Designing a minibinder against bacterial gluconokinase

The target is bacterial gluconokinase: MSAQHIVIMGVSGSGKSTVGALLAPLLGIDYRDGDDMHPQENIDKMAQGIALNDKDRWPWLESIGSWLAQQPDGAIVGCSALKRSYRDLIRSHCNTVIFVHVHGDFDTLYQRMNNRPGHFMPPTLLQSQWDTLEALSADEVGRVFDILDPPEKIAQQAASWIREVAVS

The starting binder is: SNFMDILLSEEEKEKFRKIMAKYGPIFDKVYAEFVKEKFGPNALGPISLTPEEFEELKERMKKYIPDYDPDVDFALKNFAKMFFFQ

Folding the sequences together gives this model.
């Protein structure tokens, strides 16, 4: 099987890490959380209560793409990747990367996030990310998977689609 | 994926979760009203508050949280940081 470089994208709480953890063994590759790849400068800013801007995100997104490209057997990275420009930057450093978008309508996302015991997802946070999200364009190599399906089904469908893309 | 894993110790995560379970809806409502008033009706997103702006937000929160204490204050500061991870 050819090397597979995958970003699982979507708003916070959509189930990216759950799908990533399930997809990884189906493809025989590792899953990594893209938030772990922030440079220390970004971590320090956020810890001080200072929001990141896009200029702050560029080195982080570049490192995601570069790290993926260096994985000879492939890898999966979880990254919200909400804007087309973010996805373009990752792709510029890893031209084989494909995107798996775990997505649902706003009410479904909200209900899923708040059905978890002891967990509160602020609707304002979901709205902020929803308003930021730029859907996958037709010219992007990626596919949307609906959170109405169980995460196991999403992972199996994603694995099948990824194998189809690799043959093409 | 989670600001808590990046910014908070395990002890701090538990504290944050407990306060959010109790006061999360109040935090969300008051924060959204404050941000829209200060920055405009479409200003939902990652915003840096000045110390003066945070103190004003805190005073509004106290109207709904009569026993506002350092743990609630800690949680409010971290509530705003949830918006930074995009």
């Amino acid at each position: 099987m050819s090397a597979q470089h995958i970003v699982i994208m979507g708003v916070s709480g959509s189930g990216k890490s759950t799908v990533g953890a399930l997809l990884a063994p189906l493809l025989g590759i590792d899953y990594r959380d893209g938030d772990d790849m922030h440079p220390q400068e970004n971590i320090d800013k956020m810890a001080q209560g200072i929001a990141l801007n896009d200029k702050d995100r560029w080195p982080w997104l570049e490192s995601i793409g570069s790290w993926l490209a260096q994985q000879p057997d492939g890898a999966i990275v979880g990254c919200s990747a909400l804007k087309r420009s973010y996805r373009d930057l990752i792709r510029s450093h890893c031209n084989t990367v494909i995107f798996v978008h775990v997505h649902g309508d706003f009410d479904t996302l909200y209900q899923r996030m708040n059905n978890r015991p002891g967990h509160f997802m602020p609707p304002t946070l979901l709205q902020s990310q929803w308003d930021t999200l730029e859907a996958l364009s037709a010219d992007e190599v990626g596919r949307v998977f609906d959170i109405l399906d169980p995460p196991e089904k999403i992972a199996q469908q994603a694995a099948s689609w990824i194998r189809e893309v690799a043959v093409s | 994926s989670n600001f808590m894993d990046i910014l908070l110790s395990e002890e701090e995560k538990e504290k944050f979760r407990k306060i959010m379970a109790k006061y999360g809806p109040i935090f969300d409502k008051v924060y959204a009203e404050f941000v829209k008033e200060k920055f405009g009706p479409n200003a939902l997103g990652p915003i840096s508050l000045t110390p003066e702006e945070f103190e004003e937000l805190k005073e509004r929160m106290k109207k709904y949280i009569p026993d506002y204490d350092p743990d609630v204050d800690f949680a409010l500061k971290n509530f705003a940081k949830m918006f930074f991870f995009q």

All structures here are modelled, and every verdict on binding is a prediction drawn from the modelled interface, not a measurement.

1. L7F/P25K is predicted to bind worse than the starting design, which serves as the reference until a variant beats it. In the binder's first helix, Phe7 keeps leucine's contacts with target Met46 and Ala47 and adds Ile43. In the second helix, Lys25 rests against target Phe120 as proline did. Elsewhere, contacts with target Thr124 and Ser128 are lost, but neither change can be blamed alone.

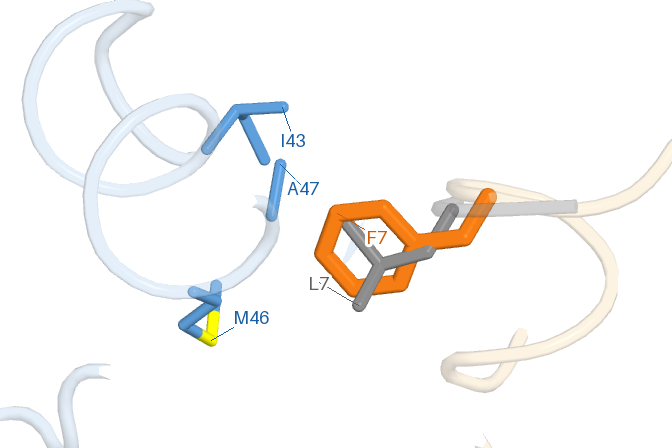
L7F beside target Ile43, Met46 and Ala47, with the old side chain gray, the new one orange and target residues blue. Each close-up shows one of several predicted models, with close polar atoms joined by dashes; the discussion ignores those that don't recur across predictions.

2. F85Y also gives worse predicted binding. Phe85, in the binder's tail, lies against target Asp35 and Met46 and hydrogen bonds through its backbone to Gln129. Tyrosine keeps only the Met46 contact, so its added hydroxyl may be hard to accommodate, even though binder Gln86 picks up contacts next door.

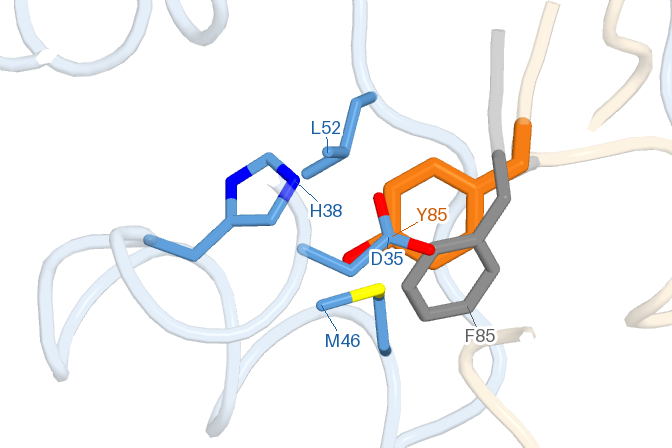
F85Y with target Asp35, His38, Met46 and Leu52.

3. With L44S/K81I, the design is predicted to bind worse. Shrinking the binder's loop residue Leu44 to serine removes its contacts with target Thr124 and Gln127. In the fourth helix, Ile81 meets target Met46 and Ala47 but cannot replace lysine's hydrogen bond to the Ala47 backbone. Either loss could matter.

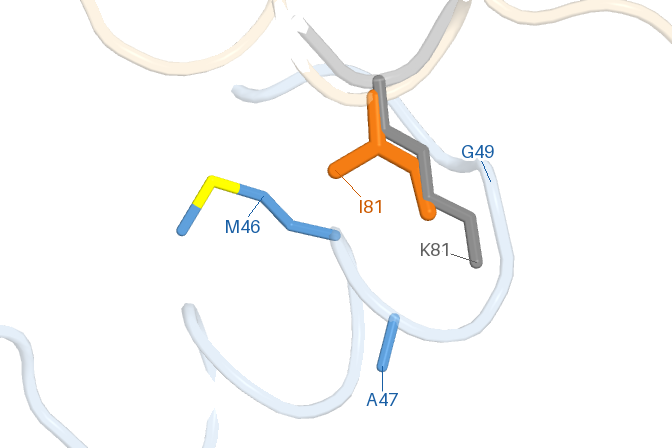
K81I near target Met46, Ala47 and Gly49.

4. K81I alone is predicted to bind worse too. The hydrogen bond and packing with target Ala47 disappear, and isoleucine only grazes Met46. Binder Ser48 also loses its bond to the backbone of target Ala51. In this setting, the new contacts that form elsewhere apparently fail to compensate.

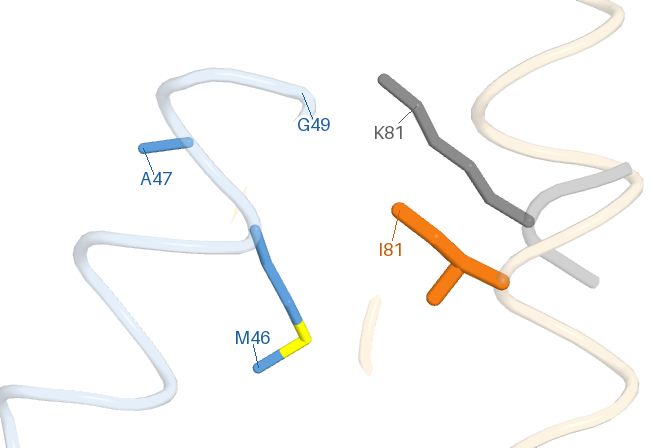
K81I alongside target Met46, Ala47 and Gly49.

5. Predicted binding is far worse for P46F/F79N. In the reference, binder Pro46 sits in a loop skimming target Ala51, Arg57 and Ser128, while Phe79 in the fourth helix leans on target Pro122. The variant cannot be placed reliably on the target, so its contacts are unknown. Losing a loop-stiffening proline or a hydrophobic ring could be responsible.

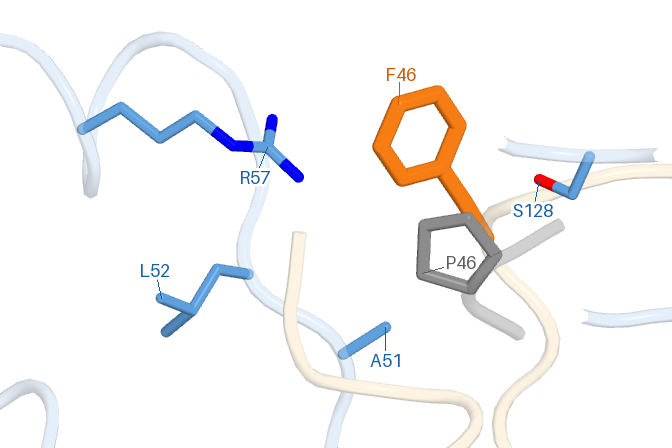
P46F among target Ala51, Leu52, Arg57 and Ser128.

6. L7A/D28L is expected to bind far worse, again without a dependable model of the complex. Asp28, in the binder's second helix, normally nestles against target Phe120, Pro122, Pro123 and Thr124, hydrogen bonding to both the backbone and side chain of Thr124. Leucine cannot make those bonds, and binder Ala7 offers less surface to target Met46 and Ala47. Both changes plausibly hurt.

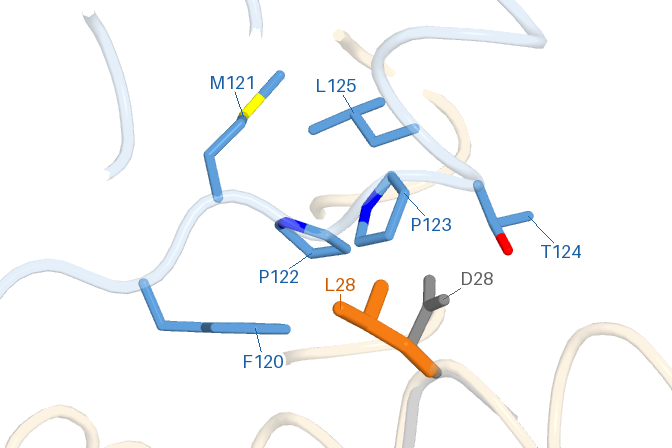
D28L, with the variant laid onto the earlier design's pose, beside target Phe120 through Leu125.

7. L7F/L44M/K81R/F83L is predicted to bind far worse. Binder Phe7 adds target Ile43 and Arg81 preserves the bond to target Ala47, but Met44 makes only glancing contact. Leu83, in the fourth helix, trades target Thr124 and Ser128 for Pro122. Its binder neighbours Met82, Phe84 and Phe85 all lose interactions, suggesting that this segment sits less snugly, though no single cause is isolated.

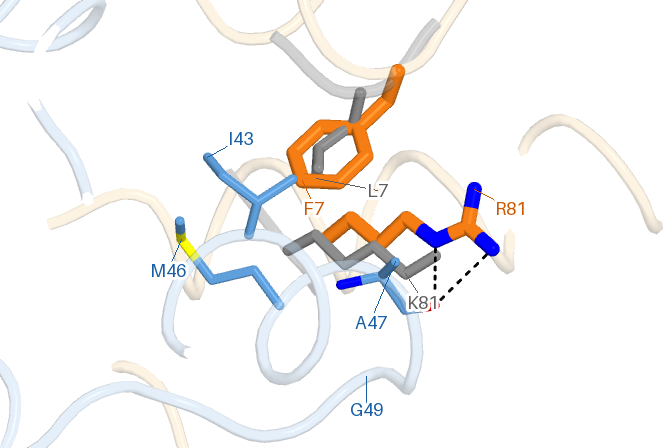
L7F and K81R with target Ile43, Met46, Ala47 and Gly49.

8. For G24D, the prediction is worse binding. Glycine and aspartate alike only brush target Phe120 from the second helix, but binder Pro25 and Asp28 now lose their contacts with that ring. A new charge near Asp28 may disturb the local fit.

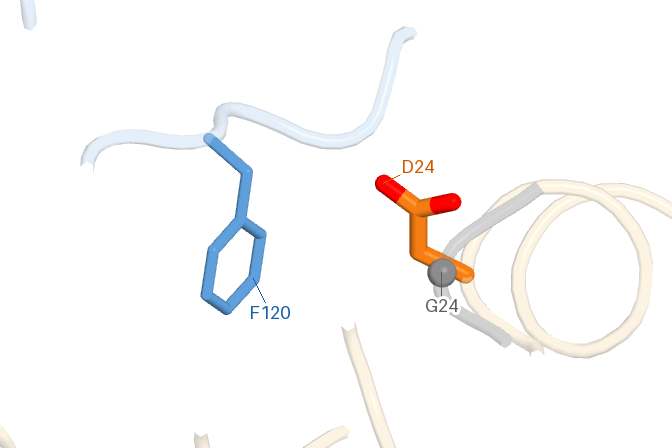
G24D next to target Phe120.

9. L7V/S48D comes out far worse in predicted binding. Binder Val7 still reaches target Met46 and Ala47. In the binder's loop, however, Asp48 loses serine's hydrogen bond to the backbone of target Ala51, and binder Lys81 lets go of target Ala47. The serine is a reasonable suspect, since a charged carboxylate cannot donate a hydrogen bond as a hydroxyl can, but this pair cannot settle it.

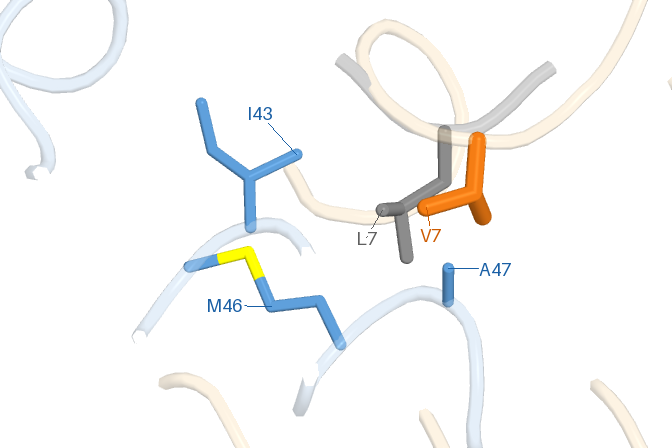
L7V facing target Ile43, Met46 and Ala47.

10. F83M/F84L is predicted to bind better and becomes the reference. In the fourth helix, Met83 keeps target Thr124 and Leu125 while exchanging Ser128 for Pro122. Leu84 stays against target Gly49, Ile50 and Ala51 but leaves Met46. Binder Gln86 gains hydrogen bonds to target Arg57 and Thr132, and binder Tyr31 meets target Thr124 as Leu44 disengages. Slimmer hydrophobic side chains may let the tail settle more closely, with the credit belonging to the pair.

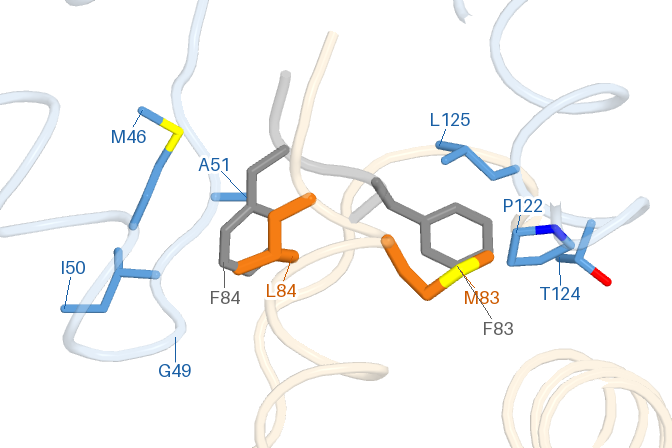
F83M and F84L with target Met46, Gly49, Ile50, Ala51, Pro122, Thr124 and Leu125.

11. Against this new reference, S48L is predicted to bind far worse. Leucine cannot form serine's bond to the backbone of target Ala51 and only skims Gly49 and Ile50. The binder's tail also loses hydrogen bonds to target Gln129 and Arg57. This suggests that the small polar side chain helps position more than its own loop.

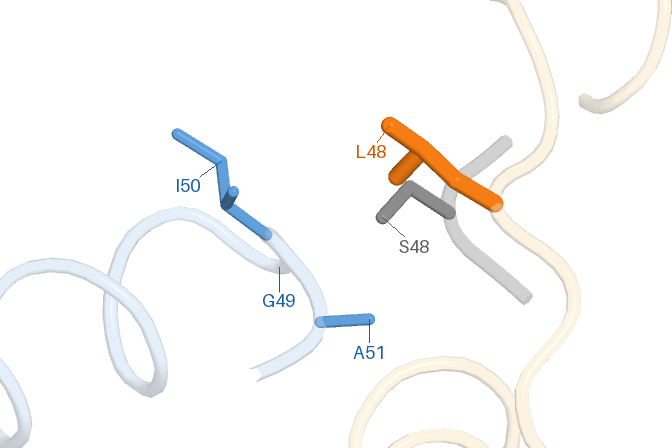
S48L beside target Gly49, Ile50 and Ala51.

12. R17N/F79W makes predicted binding worse. In the second helix, the shorter Asn17 hardly reaches target Gly118, where arginine rested. Binder Trp79 keeps target Pro122 and adds Phe120, but binder Met82 loses target Leu125. Either the shortened reach or crowding by the larger ring could outweigh the gain.

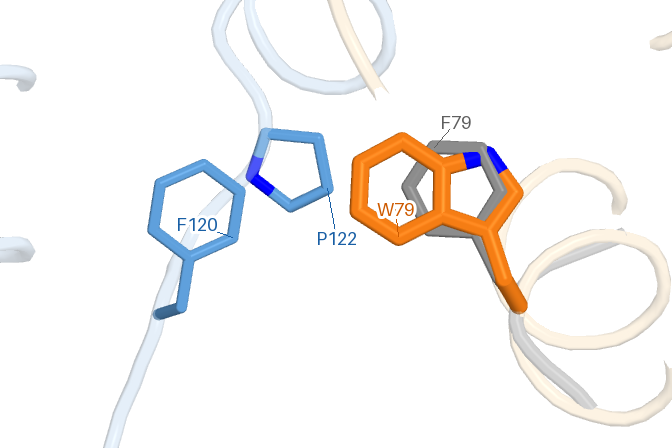
F79W against target Phe120 and Pro122.

13. K81I, now on top of F83M/F84L, is predicted to bind better and is carried forward. Isoleucine again gives up the hydrogen bond to target Ala47, but unlike in variant 4 it stays in contact with that residue, and binder Ser48 keeps its bond. Binder Arg17 also gains a hydrogen bond to the backbone of target Gly118. The altered neighbours probably let the helix seat isoleucine differently, so the same change has the opposite effect.

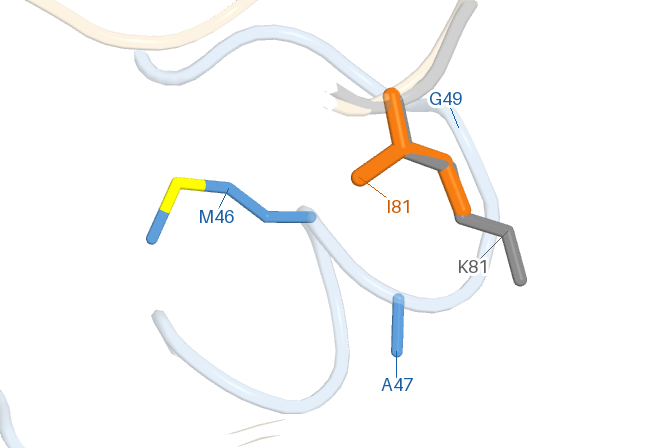
K81I with target Met46, Ala47 and Gly49.

14. On its own, S48D is predicted to bind far worse than the updated reference. Aspartate lies against target Ile50 and Ala51, yet the bond to the Ala51 backbone is gone. Binder Asn2 also loses its hold on target Asp33, Asp35 and Asp36. Packing here appears to be no substitute for serine's hydrogen bond.

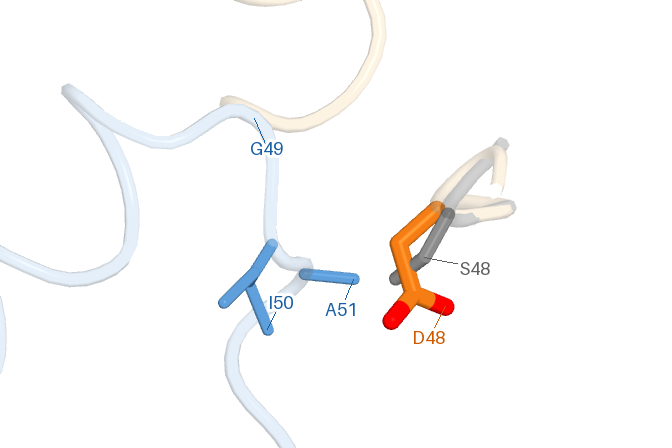
S48D near target Gly49, Ile50 and Ala51.

15. L7K/R17M/D28S/F79A is expected to bind far worse, and no trustworthy arrangement of the complex emerges. The changes put a charge beside target Ala47, remove the side chain bonded to Gly118, shorten the one bonded to Thr124 and take a ring away from Pro122. Their effects cannot be separated, although variant 6 also replaces binder Asp28 and fares similarly.

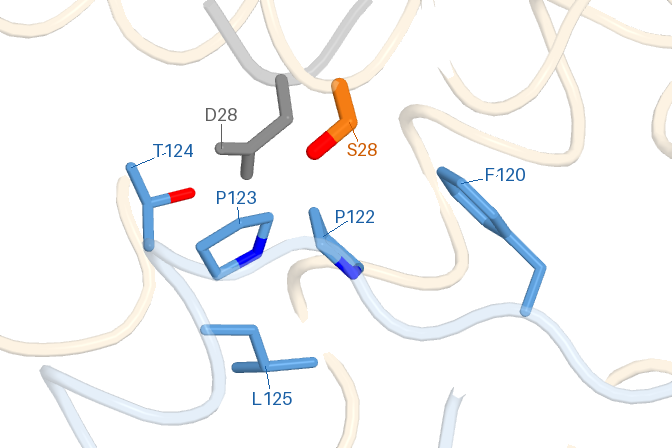
D28S with target Phe120, Pro122, Pro123, Thr124 and Leu125.

16. L7F/G45P/L49F/F85M is predicted to bind better, and all four changes are kept. Binder Phe7 spans target Ile43, Met46 and Ala47, where the reference's leucine reaches only Ala47. Pro45 may stiffen the binder's loop: it meets target Thr124 and Ser128 and bonds to Ser128 through its backbone, while binder Leu44 re-engages. Phe49, like leucine before it, only grazes target Gly49, and Met85 preserves the interactions with target Met46 and Gln129. Contacts with target Gly118 are lost. No change earns sole credit, and L7F also appears in losing variants.

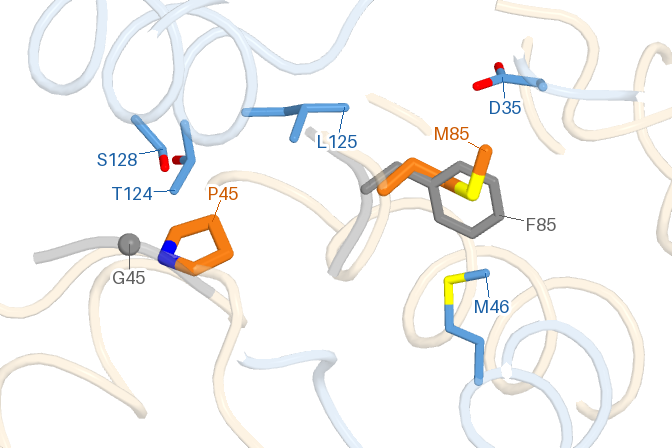
F85M and G45P with target Asp35, Met46, Thr124, Leu125 and Ser128.

The best design overall carries L7F/G45P/L49F/K81I/F83M/F84L/F85M. It is predicted to bind far better than the start, and its interface is modelled with confidence.

Its sequence is: SNFMDIFLSEEEKEKFRKIMAKYGPIFDKVYAEFVKEKFGPNALPPISFTPEEFEELKERMKKYIPDYDPDVDFALKNFAIMMLMQ

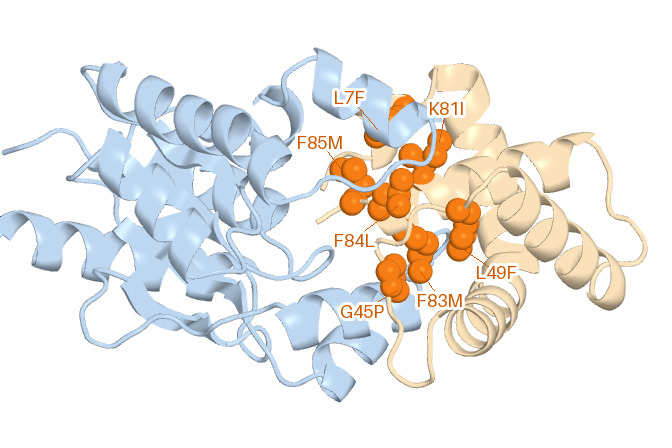
The whole final complex, with the target pale blue, the binder pale orange and side chains that differ from the start as orange spheres.

For this target, the predictions favor hydrophobic cover over two patches, held in place by specific hydrogen bonds. The patch from target Ile43 to Ala51 takes binder Ile6, Phe7, Ile81, Leu84 and Met85, with Ser48 supplying a small hydroxyl to the Ala51 backbone. The patch from target Phe120 to Ser128 takes binder Met20, Pro25, Tyr31, Leu44, Pro45, Phe79, Met82 and Met83, with Asp28 bonding to target Thr124. The binder's ends add polar links through Asn2 and Gln86.

The clearest preference is to keep binder Ser48. Asp28 and Phe79 also look worth keeping, though they are only replaced alongside other changes. Nonaromatic hydrophobic side chains are favored together at binder positions 81, 83 and 84, with Ile81 helping only once Met83 and Leu84 are present. The predictions argue against leucine or aspartate at binder position 48, aspartate at 24 and tyrosine at 85.